User: The target is the diversity-generating retroelement protein bAvd, from Archaea: MQDLKLFQKSYDFYEEVYPTLKNFPQSERFVMVQKIQDSFLEFISHIISARKASNTLHHLRKADRELEKTKIFFRLSRDLGFISSGQHENISEDLVELGKMLGGWIENEK

The starting nanobody is: QVQLQESGGGLVQPGGSLRLSCAASGDISSVYVLGWYRQSPGKQRELVATIVNGDIKFHVYSVKGRFTISRENAKNAWYLQMNSLKPEDTGVYYCHAIDEDVEHSWGQGTQVTVSS

Predicted structure:
């Protein structure tokens, strides 16, 4: 699992973004941070399952949906003022890169 | 993806109220993000309010305390109650939804004009 390039980059992203999540406004921090964490950890869970399961493409498509939900929640966080436009731009670049790697894997499994 | 249509826009004096409605063509119980955006002349479309995961409501700071988003799943509709309207609230208001397949739906827009 640690050898998978996509998994390692996803782990590195979560480690990098964690301080940003910690700084959300206190009331919205509980709810929006929870949604971000839930969707991104579901994305990771499906990537792990895709390596081990006979239904690899099914898990990769689920991961793709959870990654897109993660992007939506970070965009909402910017629009609501929980993170800056600059923070969102940096986060979005990282998430787009994860999406490209995932898209390449999906294409290989077809 | 659902089809969306706004209603309830119009001309109102400052301090007045309007209630916007968004009617959906299908069941919205599976829609995990819904909301309202607005676009003022010469500006980009911006978020006004959203409901996430069925019932968690967020409002942008500029409308907090004045606007209230709500939903009515039985009618496949959601609303924006707009009180204490200001001239800067003038714009085209769009309803928006994202379903579990991450498919975006937008309404056609309804004009809100706040002027003396």
């Amino acid at each position: 699992m640690q050898d998978l390039k996509l998994f390692q980059k996803s782990y590195d992203f979560y480690e990098e973004v964690y301080p940003t999540l910690k700084n959300f406004p206190q009331s919205e921090r509980f709810v929006m941070v929870q949604k971000i964490q839930d969707s991104f950890l579901e994305f990771i869970s499906h990537i792990i399952s895709a390596r081990k399961a006979s239904n690899t493409l099914h898990h990769l498509r689920k991961a793709d949906r959870e990654l897109e939900k993660t992007k939506i929640f970070f965009r909402l966080s910017r629009d609501l003022g929980f993170i800056s436009s600059g923070q969102h731009e940096n986060i979005s670049e990282d998430l787009v890169e994860l999406g490209k790697m995932l898209g390449g894997w999906i294409e290989n499994e077809k | 993806q659902v089809q969306l249509q706004e209603s309830g826009g119009g001309l109102v004096q400052p301090g007045g109220s309007l209630r916007l409605s968004c009617a959906a063509s299908g069941d919205i119980s599976s829609v995990y993000v819904l909301g309202w955006y607005r676009q003022s002349p010469g500006k980009q479309r911006e978020l006004v309010a959203t409901i996430v995961n069925g019932d968690i409501k967020f409002h942008v700071y500029s409308v907090k305390g004045r606007f209230t988003i709500s939903r009515e799943n039985a009618k496949n509709a959601w609303y924006l109650q707009m009180n204490s309207l200001k001239p800067e609230d003038t714009g085209v208001y769009y309803c928006h939804a994202i379903d579990e397949d991450v498919e975006h739906s937008w309404g056609q827009g309804t004009q809100v004009t706040v002027s003396s």

Where do they meet?

Model: On a mostly helical surface. Numbering sequentially along each chain, the nanobody's CDR2 lies against target residues including Val31, Met32, Lys35 and Leu80, while CDR1 and CDR3 cover the stretch from Arg65 to Phe73. The structures and binding effects are all computed, so they may be mistaken.

User: Is F58N in the nanobody deleterious to binding?

Model: Yes, severely so in the prediction. Phe58 in CDR2 rests against the target's Glu28, Val31, Met32, Leu80 and Phe82. With asparagine, no reliable binding pose emerges, presumably because a small polar group cannot cover this largely hydrophobic patch.

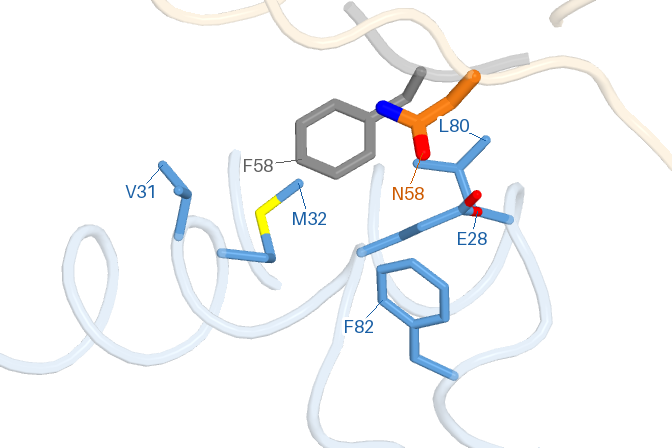
F58N near target Glu28, Val31, Met32, Leu80 and Phe82, with the old side chain gray, the new one orange and target residues blue. Each close-up shows one of several predicted models, with close polar atoms joined by dashes; the text goes by what most predictions agree on, which may be fewer bonds.

User: What does V102F do to the strength of the complex?

Model: It is predicted to strengthen it. Val102 in CDR3 touches the target's Arg65 and Glu68; phenylalanine also reaches Lys69 and Ile72, probably burying more nonpolar surface. This mutant becomes the current lead.

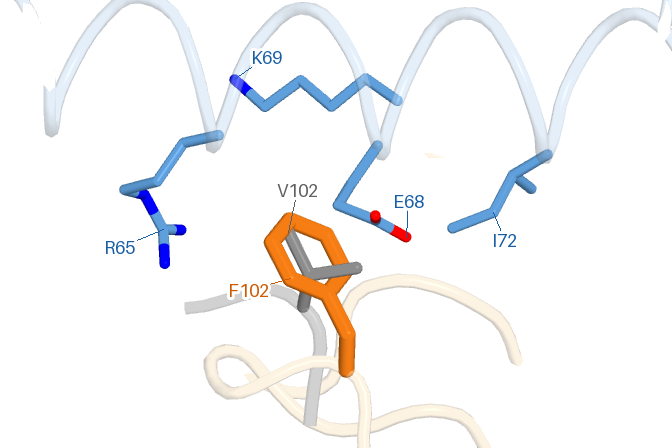
V102F beside target Arg65, Glu68, Lys69 and Ile72.

User: What is the expected binding outcome of F102Q?

Model: Probably greatly diminished binding. The ring's contacts give way to a complex that cannot be placed with confidence. Although the target is charged here, it seems to prefer a hydrophobic partner for Ile72 and the neighboring side chains' carbon stems.

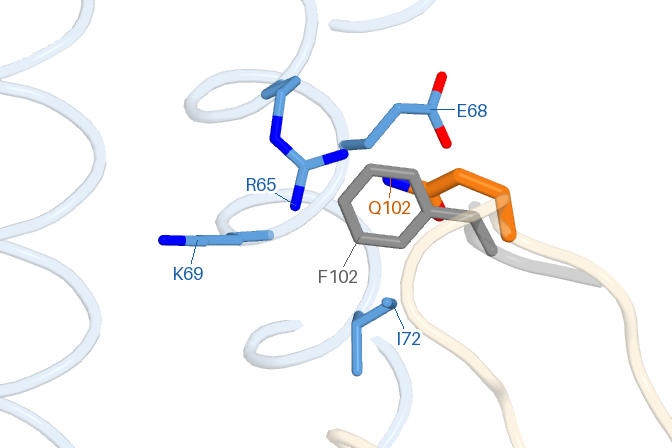
F102Q, laid onto the earlier design's pose, with target Arg65, Glu68, Lys69 and Ile72.

User: Is N53E harmful to binding?

Model: No, it is predicted to be advantageous. Asn53 in CDR2 only grazes the target's Lys35, whereas glutamate forms a salt bridge with it. A firmer polar link likely explains the gain, and the swap joins V102F in the current lead.

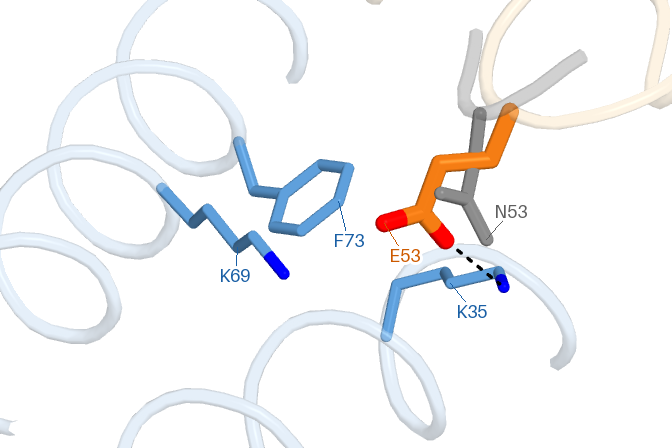
N53E near target Lys35, Lys69 and Phe73.

User: How does I98V affect the strength of the complex?

Model: Nothing notable is predicted. Ile98 in CDR3 sits against the target's Ile72, which the shorter valine scarcely reaches. The binder's Tyr32 trades packing on Ile72 and Phe73 for a hydrogen bond to Arg65, and Glu53 adds bonds to Lys35 and Lys69. These shifts may cancel, and Ile98 stays.

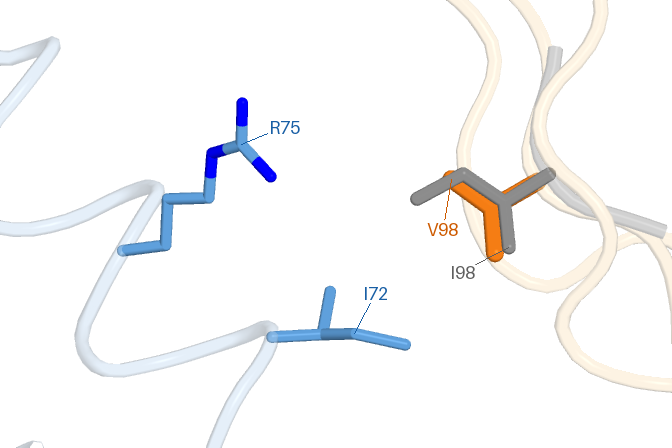
I98V beside target Ile72 and Arg75.

User: What binding outcome is expected from I98Y?

Model: Probably diminished binding. Tyrosine keeps the Ile72 contact and adds a hydrogen bond to the target's Arg75, so the contacts alone do not explain the decline. The ring may be too bulky.

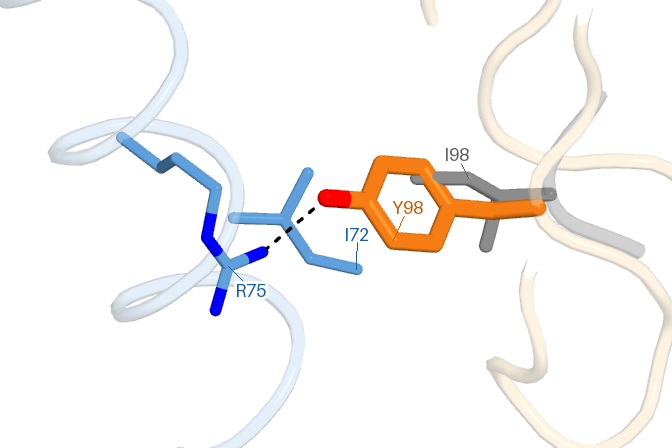
I98Y beside target Ile72 and Arg75.

User: Is V52M deleterious?

Model: No, it is neutral in the model. Val52 in CDR2 touches the target's Phe73, and the longer methionine adds Met32, Lys35 and Leu76. However, the binder's Glu53 loses its salt bridge to Lys35, perhaps offsetting the extra packing. Valine is kept.

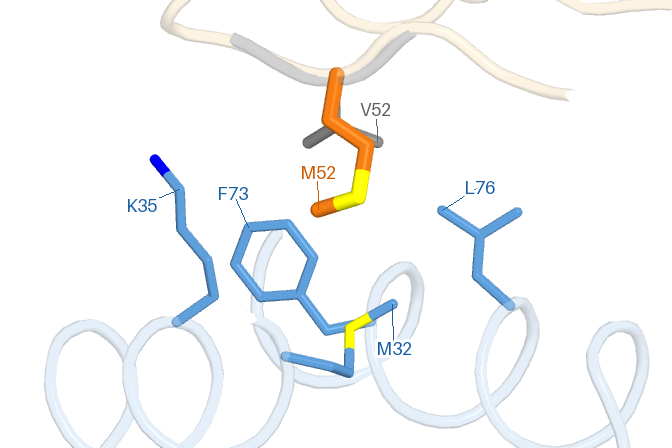
V52M among target Met32, Lys35, Phe73 and Leu76.

User: What does Y32D do to the complex?

Model: Its predicted strength hardly changes. Tyr32 in CDR1 lies on the target's Lys69, Ile72 and Phe73, while aspartate makes no lasting contact. Other binder residues may compensate: Glu53 gains a salt bridge to Lys69 and contact with Phe73, and Ile56 meets Lys35. The current lead stands.

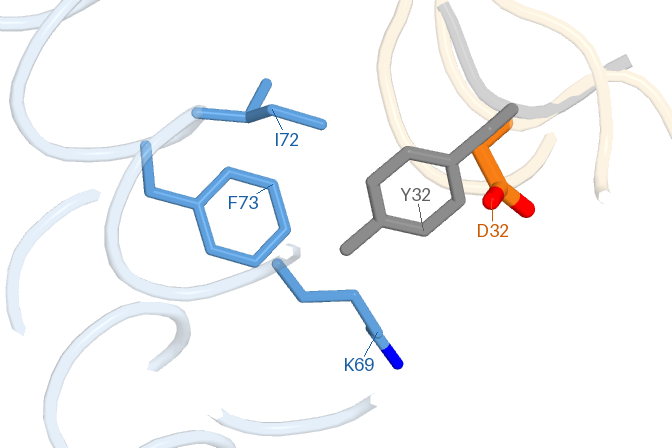
Y32D near target Lys69, Ile72 and Phe73.

User: What is the expected outcome of E53T?

Model: Probably unchanged binding. Threonine replaces the salt bridge to the target's Lys35 with hydrogen bonds, one involving backbone, while the binder's Tyr32 loses contact with Phe73. An uncharged link apparently serves about as well, though Glu53 stays.

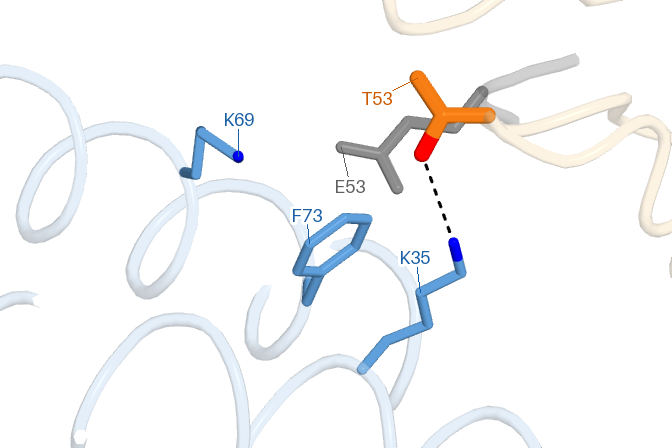
E53T near target Lys35, Lys69 and Phe73.

User: Does I98W hurt binding?

Model: Yes, according to the prediction. Tryptophan extends beyond Ile72 to the target's Arg75, and the binder's Ile56 gains contact with Lys35, yet the mutant trails the current lead. As with tyrosine, a large ring may fit poorly despite touching more.

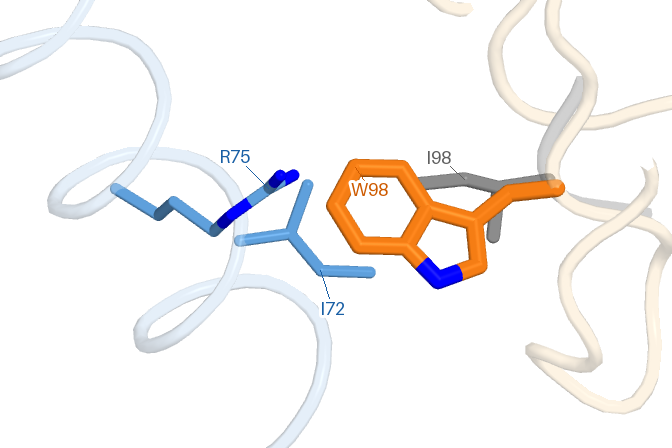
I98W beside target Ile72 and Arg75.

User: What does E53S do to binding strength?

Model: Nothing notable in the model. Like threonine, serine exchanges the Lys35 salt bridge for hydrogen bonds, again suggesting that charge is optional. The binder's Tyr32 leaves Ile72 and Phe73 and bonds to Arg65. The swap is not carried forward.

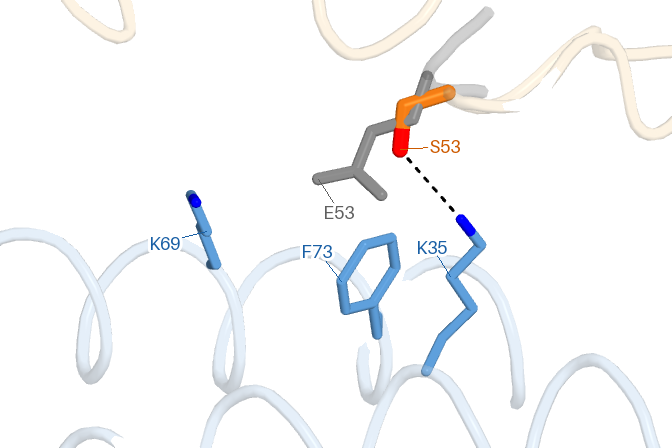
E53S near target Lys35, Lys69 and Phe73.

User: What outcome is expected from Y32F?

Model: Probably improved binding. Removing the hydroxyl preserves contact with the target's Lys69, Ile72 and Phe73, while the binder's Glu53 gains a salt bridge to Lys69 and Ile56 meets Lys35. Both gains also accompany the neutral Y32D, so the benefit may come from having them while retaining a ring. This mutant becomes the current lead.

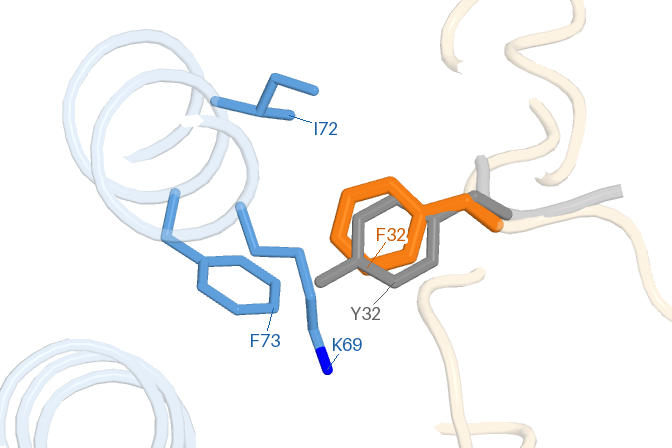
Y32F beside target Lys69, Ile72 and Phe73.

User: With Phe32 in place, is I98V deleterious?

Model: No, it is again predicted to be neutral. Valine only brushes the target's Ile72, this time without shifts elsewhere, suggesting that isoleucine's closer contact contributes little. Ile98 remains.

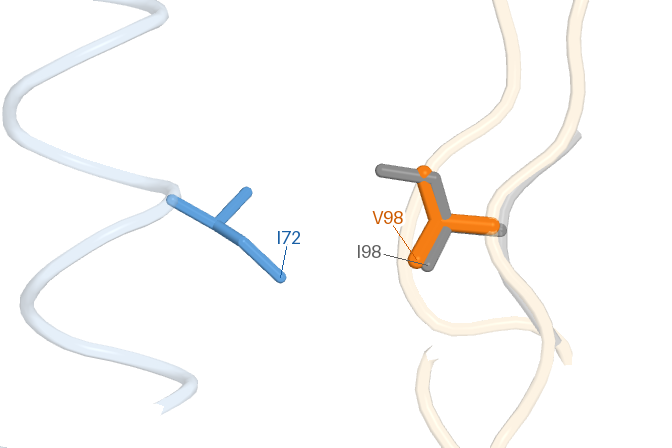
I98V beside target Ile72.

User: What does F102V do to the strength of the complex?

Model: The reversion is predicted to weaken it. Valine keeps the target's Glu68 but loses Arg65, Lys69 and Ile72, and the binder's Ile56 parts from Lys35. The ring's reach still appears to matter, so Phe102 stays.

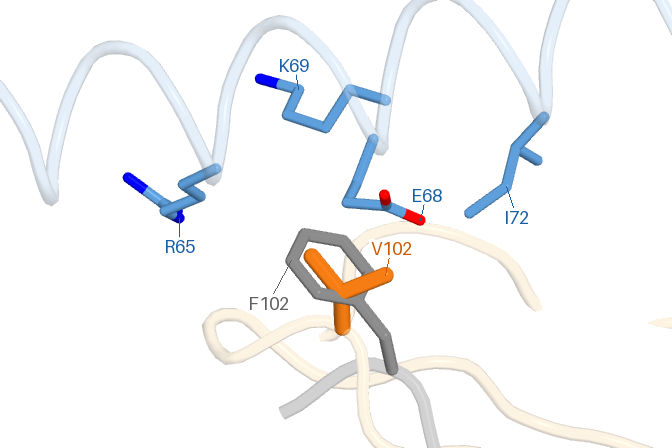
F102V beside target Arg65, Glu68, Lys69 and Ile72.

User: What is the expected binding outcome of F58S?

Model: Probably diminished binding. Serine retains only the target's Leu80 from the patch that Phe58 covers, and the framework's Lys64 loses its salt bridge to the target's Glu28. Serine is likely too small and polar to fill in.

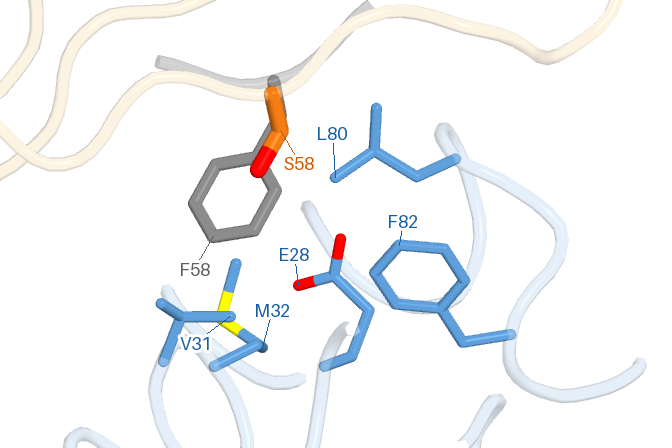
F58S near target Glu28, Val31, Met32, Leu80 and Phe82.

User: Is F58V deleterious to binding?

Model: Yes, the model finds it deleterious. Valine holds the target's Leu80 and Phe82 but misses Glu28, Val31 and Met32, and a new contact between the binder's Val33 and the target's Leu76 does not make up for it. Hydrophobicity seems insufficient without size, and Phe58 stays.

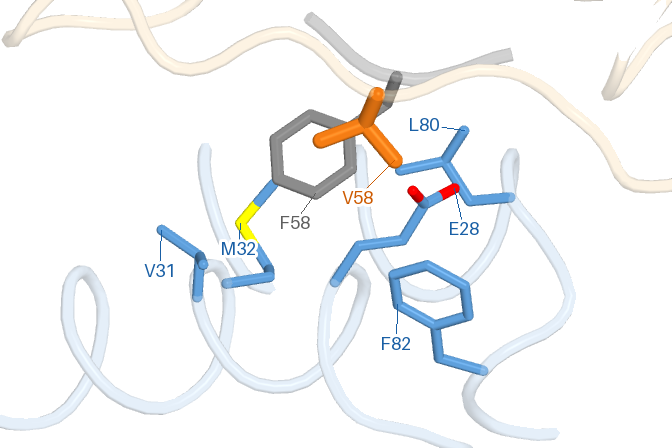
F58V near target Glu28, Val31, Met32, Leu80 and Phe82.

User: Which design comes out best?

Model: The one carrying Y32F/N53E/V102F, predicted to bind far better than the start, with a confidently modelled interface.

Its sequence is: QVQLQESGGGLVQPGGSLRLSCAASGDISSVFVLGWYRQSPGKQRELVATIVEGDIKFHVYSVKGRFTISRENAKNAWYLQMNSLKPEDTGVYYCHAIDEDFEHSWGQGTQVTVSS

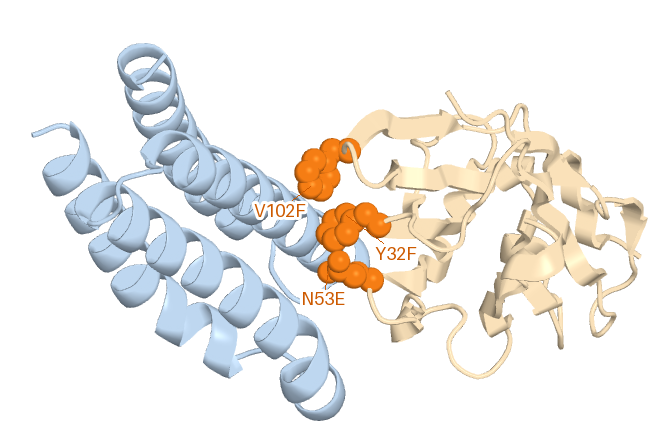
The whole final complex, with the target pale blue, the binder pale orange and side chains that differ from the start as orange spheres.

User: What does this target want from a binder?

Model: The predictions favor two aromatic anchors: Phe58 on the target's patch around Val31, Met32, Leu80 and Phe82, and Phe102 across Arg65, Glu68, Lys69 and Ile72. Making either smaller or polar reduces predicted binding.

At binder position 32, they prefer phenylalanine to tyrosine against the target's Lys69, Ile72 and Phe73. Position 53 needs a side chain that bonds to the target's Lys35, with glutamate, threonine and serine performing similarly. Position 52 accepts valine or methionine, and position 98 suits isoleucine or valine. The predictions argue against tyrosine or tryptophan at 98, where extra contacts come with poorer modelled binding.